# Reading a minibinder's interface with a MarR family regulator

The target was a MarR family winged helix-turn-helix transcriptional regulator from Pseudomonadota, possibly a single domain of the protein.

Target sequence: MDWQRQLNVLLKPLGLTQPQFAILAVCGWLTRDCEQITQHSIANFTGMDRMHISQIVSRLERDGLIEKRIDPQDQRANLLSLSKEGLAQLRIAMPVVEAFDTAFFVKTASRD

The site, a largely helical surface, was paired with an 82-residue minibinder.

Starting binder sequence: QPSLLDESDPEARARFRVKQRALRPEVRRLARRSPRLRRFLERNGYTEAFLGPDGDIASYADPGYLFVFFNMLGIEIQAARQ

Predicted structure:
Amino acid sequence: MDWQRQLNVLLKPLGLTQPQFAILAVCGWLTRDCEQITQHSIANFTGMDRMHISQIVSRLERDGLIEKRIDPQDQRANLLSLSKEGLAQLRIAMPVVEAFDTAFFVKTASRD
Amino acid sequence: QPSLLDESDPEARARFRVKQRALRPEVRRLARRSPRLRRFLERNGYTEAFLGPDGDIASYADPGYLFVFFNMLGIEIQAARQ
Repeated sequence: MDWQRQLNVLLKPLGLTQPQFAILAVCGWLTRDCEQITQHSIANFTGMDRMHISQIVSRLERDGLIEKRIDPQDQRANLLSLSKEGLAQLRIAMPVVEAFDTAFFVKTASRD
Repeated sequence: QPSLLDESDPEARARFRVKQRALRPEVRRLARRSPRLRRFLERNGYTEAFLGPDGDIASYADPGYLFVFFNMLGIEIQAARQ
């Protein structure tokens, strides 16, 4: 059973898939020094397909975890930020992911 | 802005070393045939940590960055297996 599939099961009660959690965490990291970022910043950081990022970001926005605003200096661009709910959800999910990773990778390492 | 990741956890780096050691053999195997995975490692500056003889990723990276990196690495491994 692979790592991502097992994490999807653990994250499901929190309303997240592993890729959604990963993008939410990337947003948290990228906004550590700046309140707002773009999907371009996420794409540059992750190397993920732009259509896939857009789909995930749209789902996170619909769920109230990410906010989109039109860039006042470039009306063709959107600025992204974590909502209060998004930050809270990330903080709830991070220990769950860390506990799972610890158990999973210790077990995997002993099999090597 | 408040930190989203626990930067003060003294055990965090040890956990990331365990993750790196566990994933290293599979990452090395997949990277032989996946330019996408190799580029991901290069973009993040971790080619030597995974593909070199004895890299240690956790010694010189922010634990918050490492947390995000390993979650993204999981996605890249899944893509490379396909």

On the target, F21, A25, V26, W29, F45, L90 and M94 offered nonpolar surface, while Q18 and the acidic E98 and D101 offered polar partners. Each variant was built on and compared with the template, meaning the best design up to that point. All structures and effects described here were model predictions, and none was tested experimentally.

## 1. I75T

I75T in the binder left predicted binding about as it was. In helix 4, isoleucine had only grazed target W3, Q4, Q18, P19 and A22, whereas threonine hydrogen-bonded to Q18. Elsewhere, binder R43 gained a hydrogen bond to the target T46 backbone, and binder M72 traded target V26 for F45. These shifts brought no clear advantage, so I75 stayed.

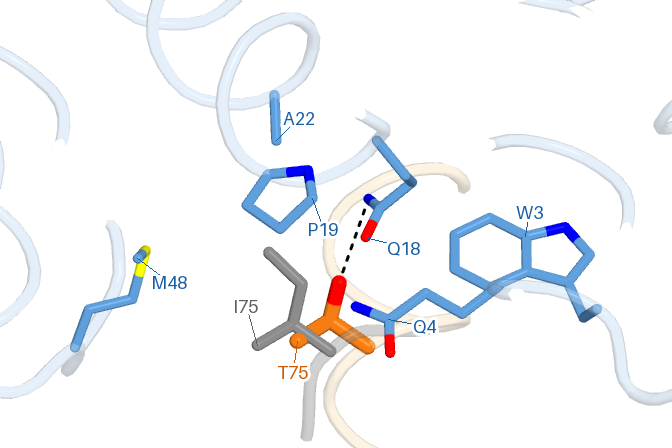
I75T near target Q18, P19 and A22, with the old side chain in gray, the new one in orange and target residues in blue. The close-ups each come from a single predicted structure, whose polar contacts are dashed; a bond that most other predictions lack is treated as absent in the text.

## 2. F40V

In the F40V variant, predicted recognition of the target was poorer. This helix 2 phenylalanine had made only glancing contact with target T46, yet with valine the binder could not be placed reliably. So slight a contact did not explain the loss, and F40 was kept.

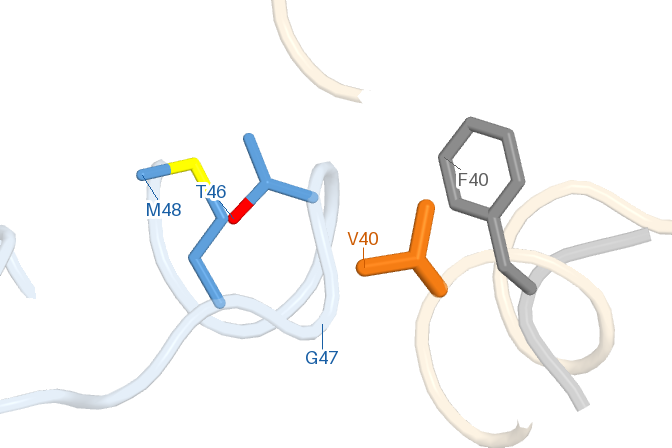
F40V beside target T46, G47 and M48.

## 3. V68E

The binder was modified through V68E, and its computed affinity fell. From helix 4, valine had nestled against target A25, V26, W29 and F45; the glutamate variant had no dependable binding arrangement. Burying a carboxylate strips away its water, and these nonpolar neighbors probably offered nothing in return. Valine remained.

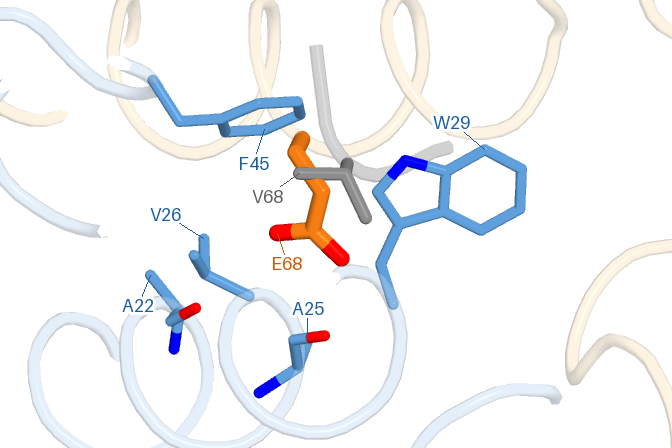
V68E among target A25, V26, W29 and F45.

## 4. R43N

R43N, in binder helix 2, weakened predicted binding. Arginine had skimmed target N44, F45, T46 and G47, and with asparagine the docking became uncertain. The shorter side chain may have lacked the reach for this stretch, though the light contacts gave little evidence. The template kept R43.

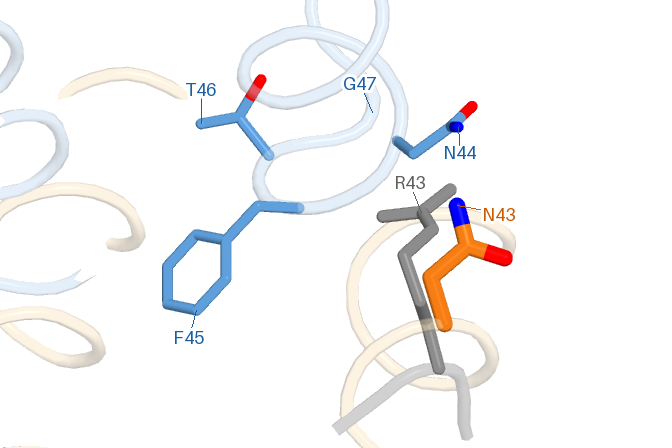
R43N alongside target N44, F45, T46 and G47.

## 5. F40L

With F40L, modelled recognition was poorer. Leucine, like valine, gave no trustworthy complex and was set aside. Since two smaller aliphatic residues had failed where phenylalanine merely brushed target T46, the ring may have been supporting the binder's own fold.

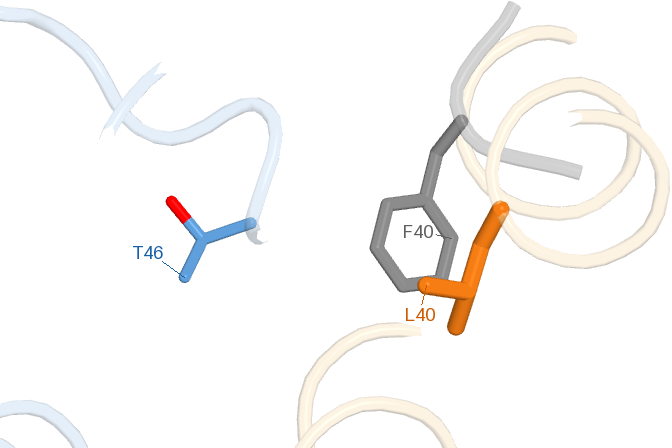
F40L next to target T46.

## 6. S3F

When the binder received S3F, its predicted affinity rose. Serine, in the N-terminal loop, had scarcely reached target R91. Phenylalanine lay against target G28, W29, R32 and L90, probably anchoring the loop by covering surface that a small polar residue could not. This variant became the template.

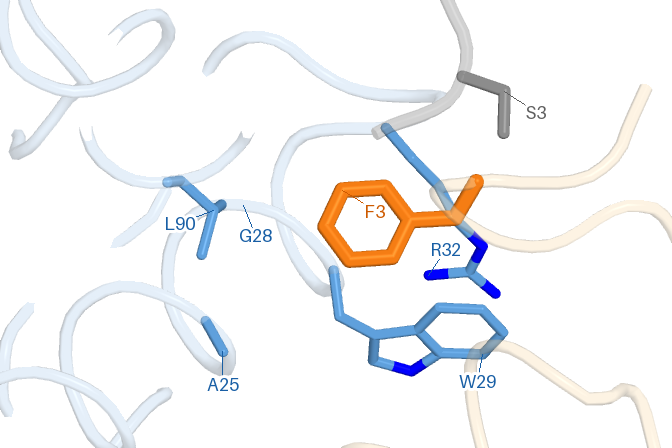
S3F with target G28, W29, R32 and L90.

## 7. R15Y

R15Y, in binder helix 1, greatly weakened predicted binding. Arginine had rested on target T102 in the template and had formed a salt bridge with target E98 in the starting design. Tyrosine left the binder without a reliable placement, perhaps because a rigid, neutral ring suited this acidic region less well than a flexible cation. R15 was retained.

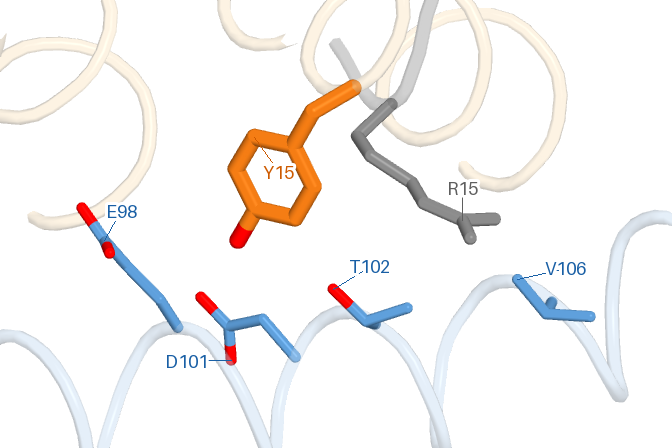
R15Y near target E98, D101, T102 and V106.

## 8. I75Q

In the I75Q variant, computed recognition was essentially intact. Isoleucine had leaned on target Q18 and P19, while glutamine touched target W3 and Q18 and hydrogen-bonded to the latter. Binder Q78 gained hydrogen bonds to target Q4, but binder N71 lost its backbone hydrogen bond to target Q18. As with threonine, new polar bonds may only have repaid the cost of displacing water. The template was unchanged.

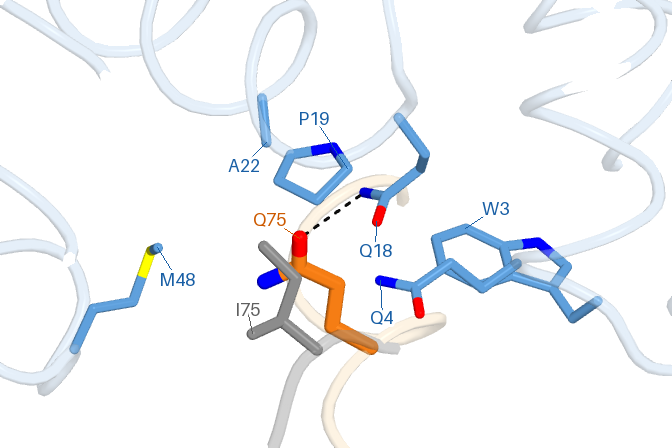
I75Q beside target W3, Q4, Q18 and P19.

## 9. N71Q

The binder was altered by N71Q, and its predicted affinity rose sharply. In helix 4, asparagine had contacted target F21 and made a backbone hydrogen bond to target Q18. Glutamine preserved both, added a second hydrogen bond to Q18 and reached target A22. Its extra methylene plausibly brought the amide into a better bonding position.

Elsewhere, binder Q1 engaged target T31 and R32, and binder P2 met target L90, while binder L5 and M72 lost touch with target M94 and M48, respectively. N71Q was carried forward.

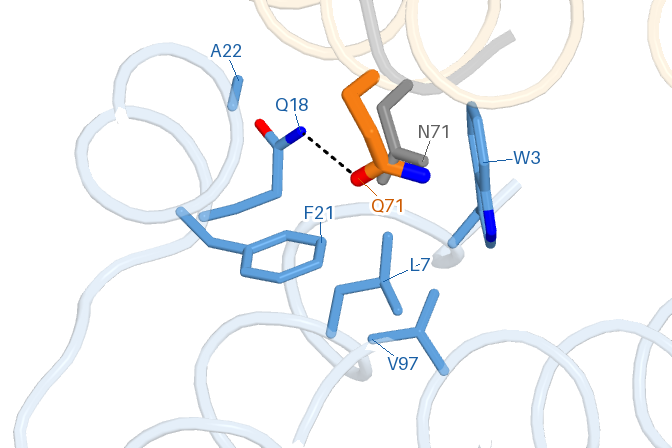
N71Q among target W3, Q18, F21 and A22.

## 10. L5F and M72L

L5F and M72L together strengthened modelled binding. In the N-terminal loop, L5 had lacked a lasting partner, whereas phenylalanine reached target M94, a sulfur-containing residue well suited to an aromatic neighbor. In helix 4, L72 preserved methionine's contacts with target V26, F45 and T46.

The loop also resettled: binder F3 exchanged target M94 for R32 and L90, binder L4 gained target L90, and binder Q1 and P2 released target T31 and L90, respectively. Both replacements entered the template, but neither could be credited alone.

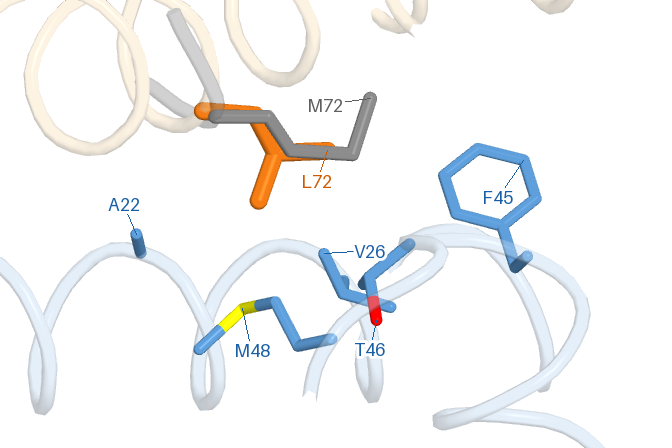
M72L with target V26, F45, T46 and M48.

## 11. F67W

In the F67W variant, predicted recognition was much poorer. From helix 4, phenylalanine had fitted against target F21, M94, V97 and E98. Tryptophan contacted target F21, A25 and M94 and hydrogen-bonded to E98, but left V97, while binder Q71 lost a hydrogen bond to target Q18. The larger ring may have crowded the site and disturbed its neighbor. It was not adopted.

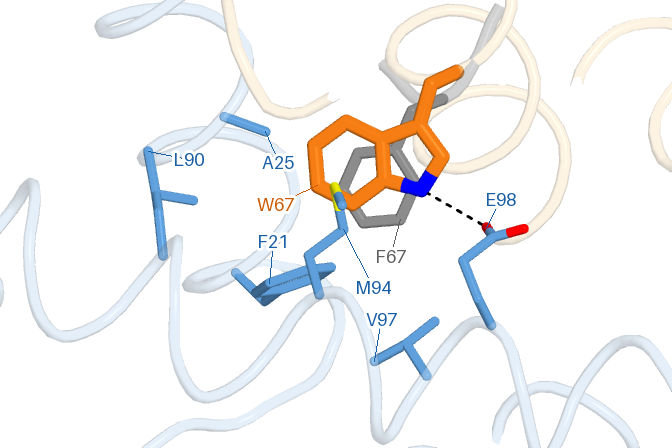
F67W among target F21, A25, M94, V97 and E98.

## 12. F67P

With the binder modified through F67P, computed affinity held roughly steady. Of phenylalanine's four target partners, proline retained only M94. Binder Q1 gained contact with target R91, and binder P2 and F3 made backbone hydrogen bonds to it, although binder F3, L4 and F5 each lost a packing contact.

The new bonds may have compensated, but the contacts did not fully explain tolerance of a residue that usually strains helices. Apparently, removing bulk here cost less than adding it. The template kept F67.

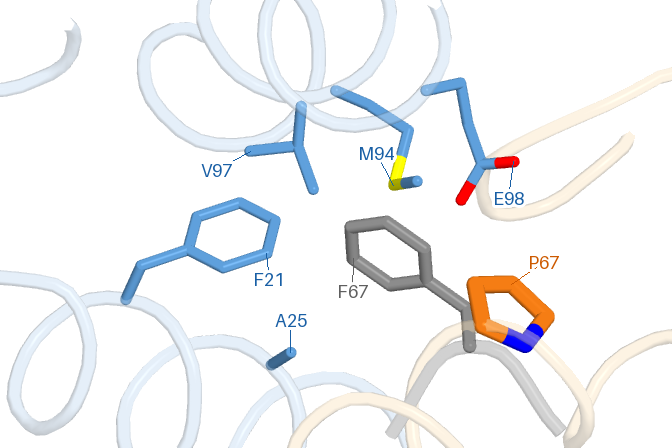
F67P facing target F21, M94, V97 and E98.

## 13. Y65V

Y65V, in binder helix 4, severely weakened predicted binding. Tyrosine had spanned target W29 and F45. Valine reached only W29, and binder L72 also lost target F45. A short, branched side chain seemed unable to bridge the two rings, so tyrosine stayed.

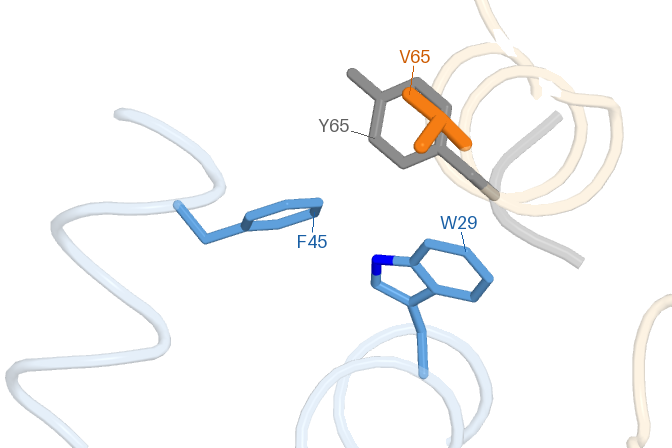
Y65V beside target W29 and F45.

## 14. N44H

In the binder's N44H variant, modelled recognition was better. The helix 2 asparagine had made no persistent target contact, whereas histidine lay against target F45 and hydrogen-bonded to its backbone. An imidazole can provide both a flat face and a polar bond, which probably suited this spot.

Binder R43 also gained a hydrogen bond to the backbone of target N44, binder Q78 gained one to target D2, and binder Q71 traded target A22 for W3. N44H joined the template.

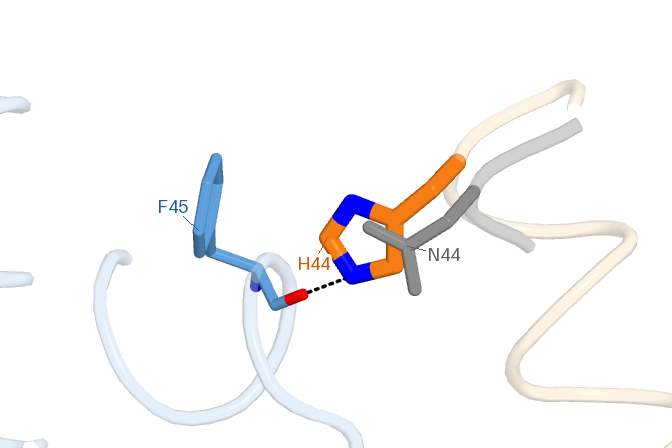
Binder N44H next to target F45.

## 15. D62K

When the binder carried D62K, its predicted affinity fell. Both residues at this loop position touched target W29, but lysine brought a positive charge close to target R32. Repulsion may have unsettled the N-terminal loop: binder Q1 lost its backbone hydrogen bond to target D33, and binder F3 left target R32 and L90 for M94. D62 was kept.

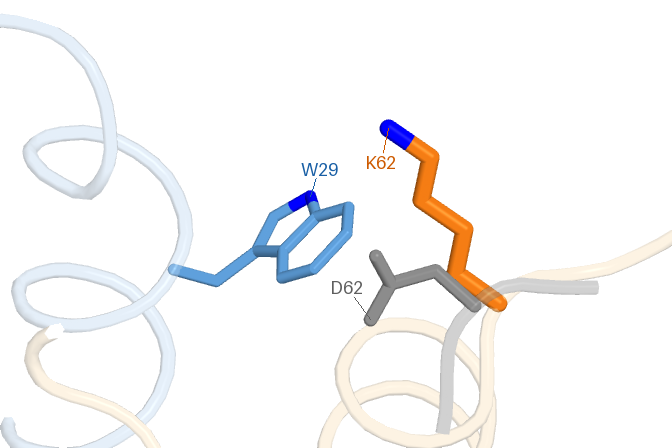
D62K beside target W29.

## 16. Y65F

Y65F in the binder left expected binding about the same. Phenylalanine spanned target W29 and F45 just as tyrosine had. Read alongside Y65V, this suggested that the ring did the work and the hydroxyl was dispensable. The template retained Y65.

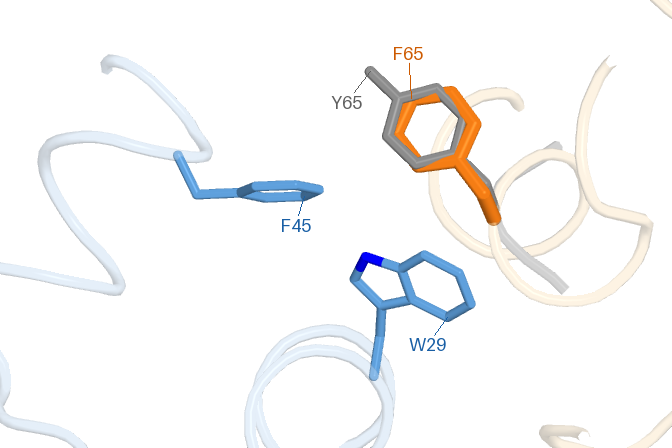
Y65F with target W29 and F45.

## 17. F67Y

In the F67Y variant, predicted recognition was poorer. Tyrosine maintained contact with target F21, M94 and E98 but lost V97. Binder Q1 also lost its bond to target D33, and binder L4 left target L90 and R91. The hydroxyl may have been hard to accommodate, consistent with a position that tolerated proline but resisted tryptophan. F67 remained.

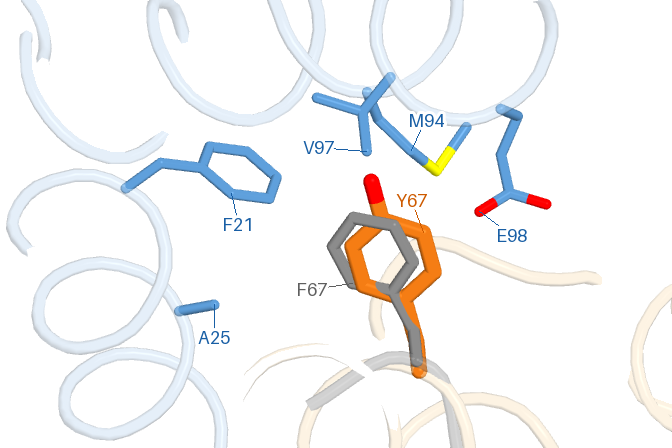
F67Y among target F21, M94, V97 and E98.

## The best design and what the target favored

The best design combined S3F, L5F, N44H, N71Q and M72L. It was predicted to bind far better than the starting design, and its interface was modelled with confidence.

Final binder sequence: QPFLFDESDPEARARFRVKQRALRPEVRRLARRSPRLRRFLERHGYTEAFLGPDGDIASYADPGYLFVFFQLLGIEIQAARQ

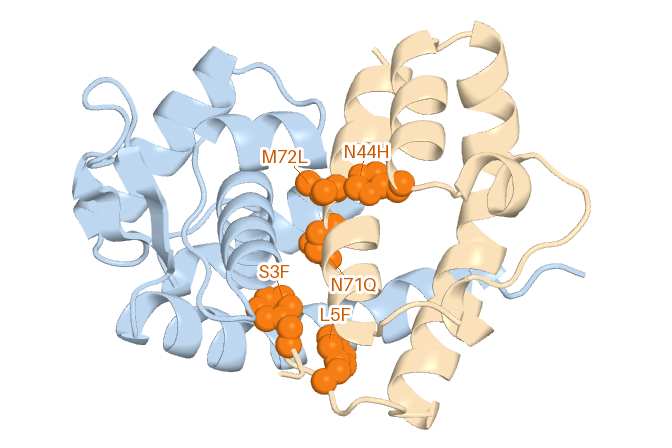
The final complex, with the target in pale blue, the binder in pale orange and side chains differing from the start as orange spheres.

The predictions favored a nonpolar face on binder helix 4: an aromatic ring at position 65 across target W29 and F45, valine at 68 against target A25 and V26, and a hydrophobic residue at 72. Phenylalanine suited position 67, although proline was tolerated. Beside this face, glutamine at 71 hydrogen-bonded to target Q18 and, in the final model, D101. Position 75 accepted isoleucine, threonine or glutamine.

Around that core, the models preferred phenylalanine at binder position 3 and the pairing of F5 with L72. Helix 2 did best with F40 retained and with R43 and H44 bonding to the target backbone. In helix 1, positive R15 and K19 complemented the acidic patch of target E98 and D101, while binder A22 and L23 covered target F105.

The predictions argued against a buried negative charge at binder position 68, a positive charge at 62 near target R32, rings larger than phenylalanine at 67, tyrosine at 15, and much shorter side chains at 40, 43 or 65.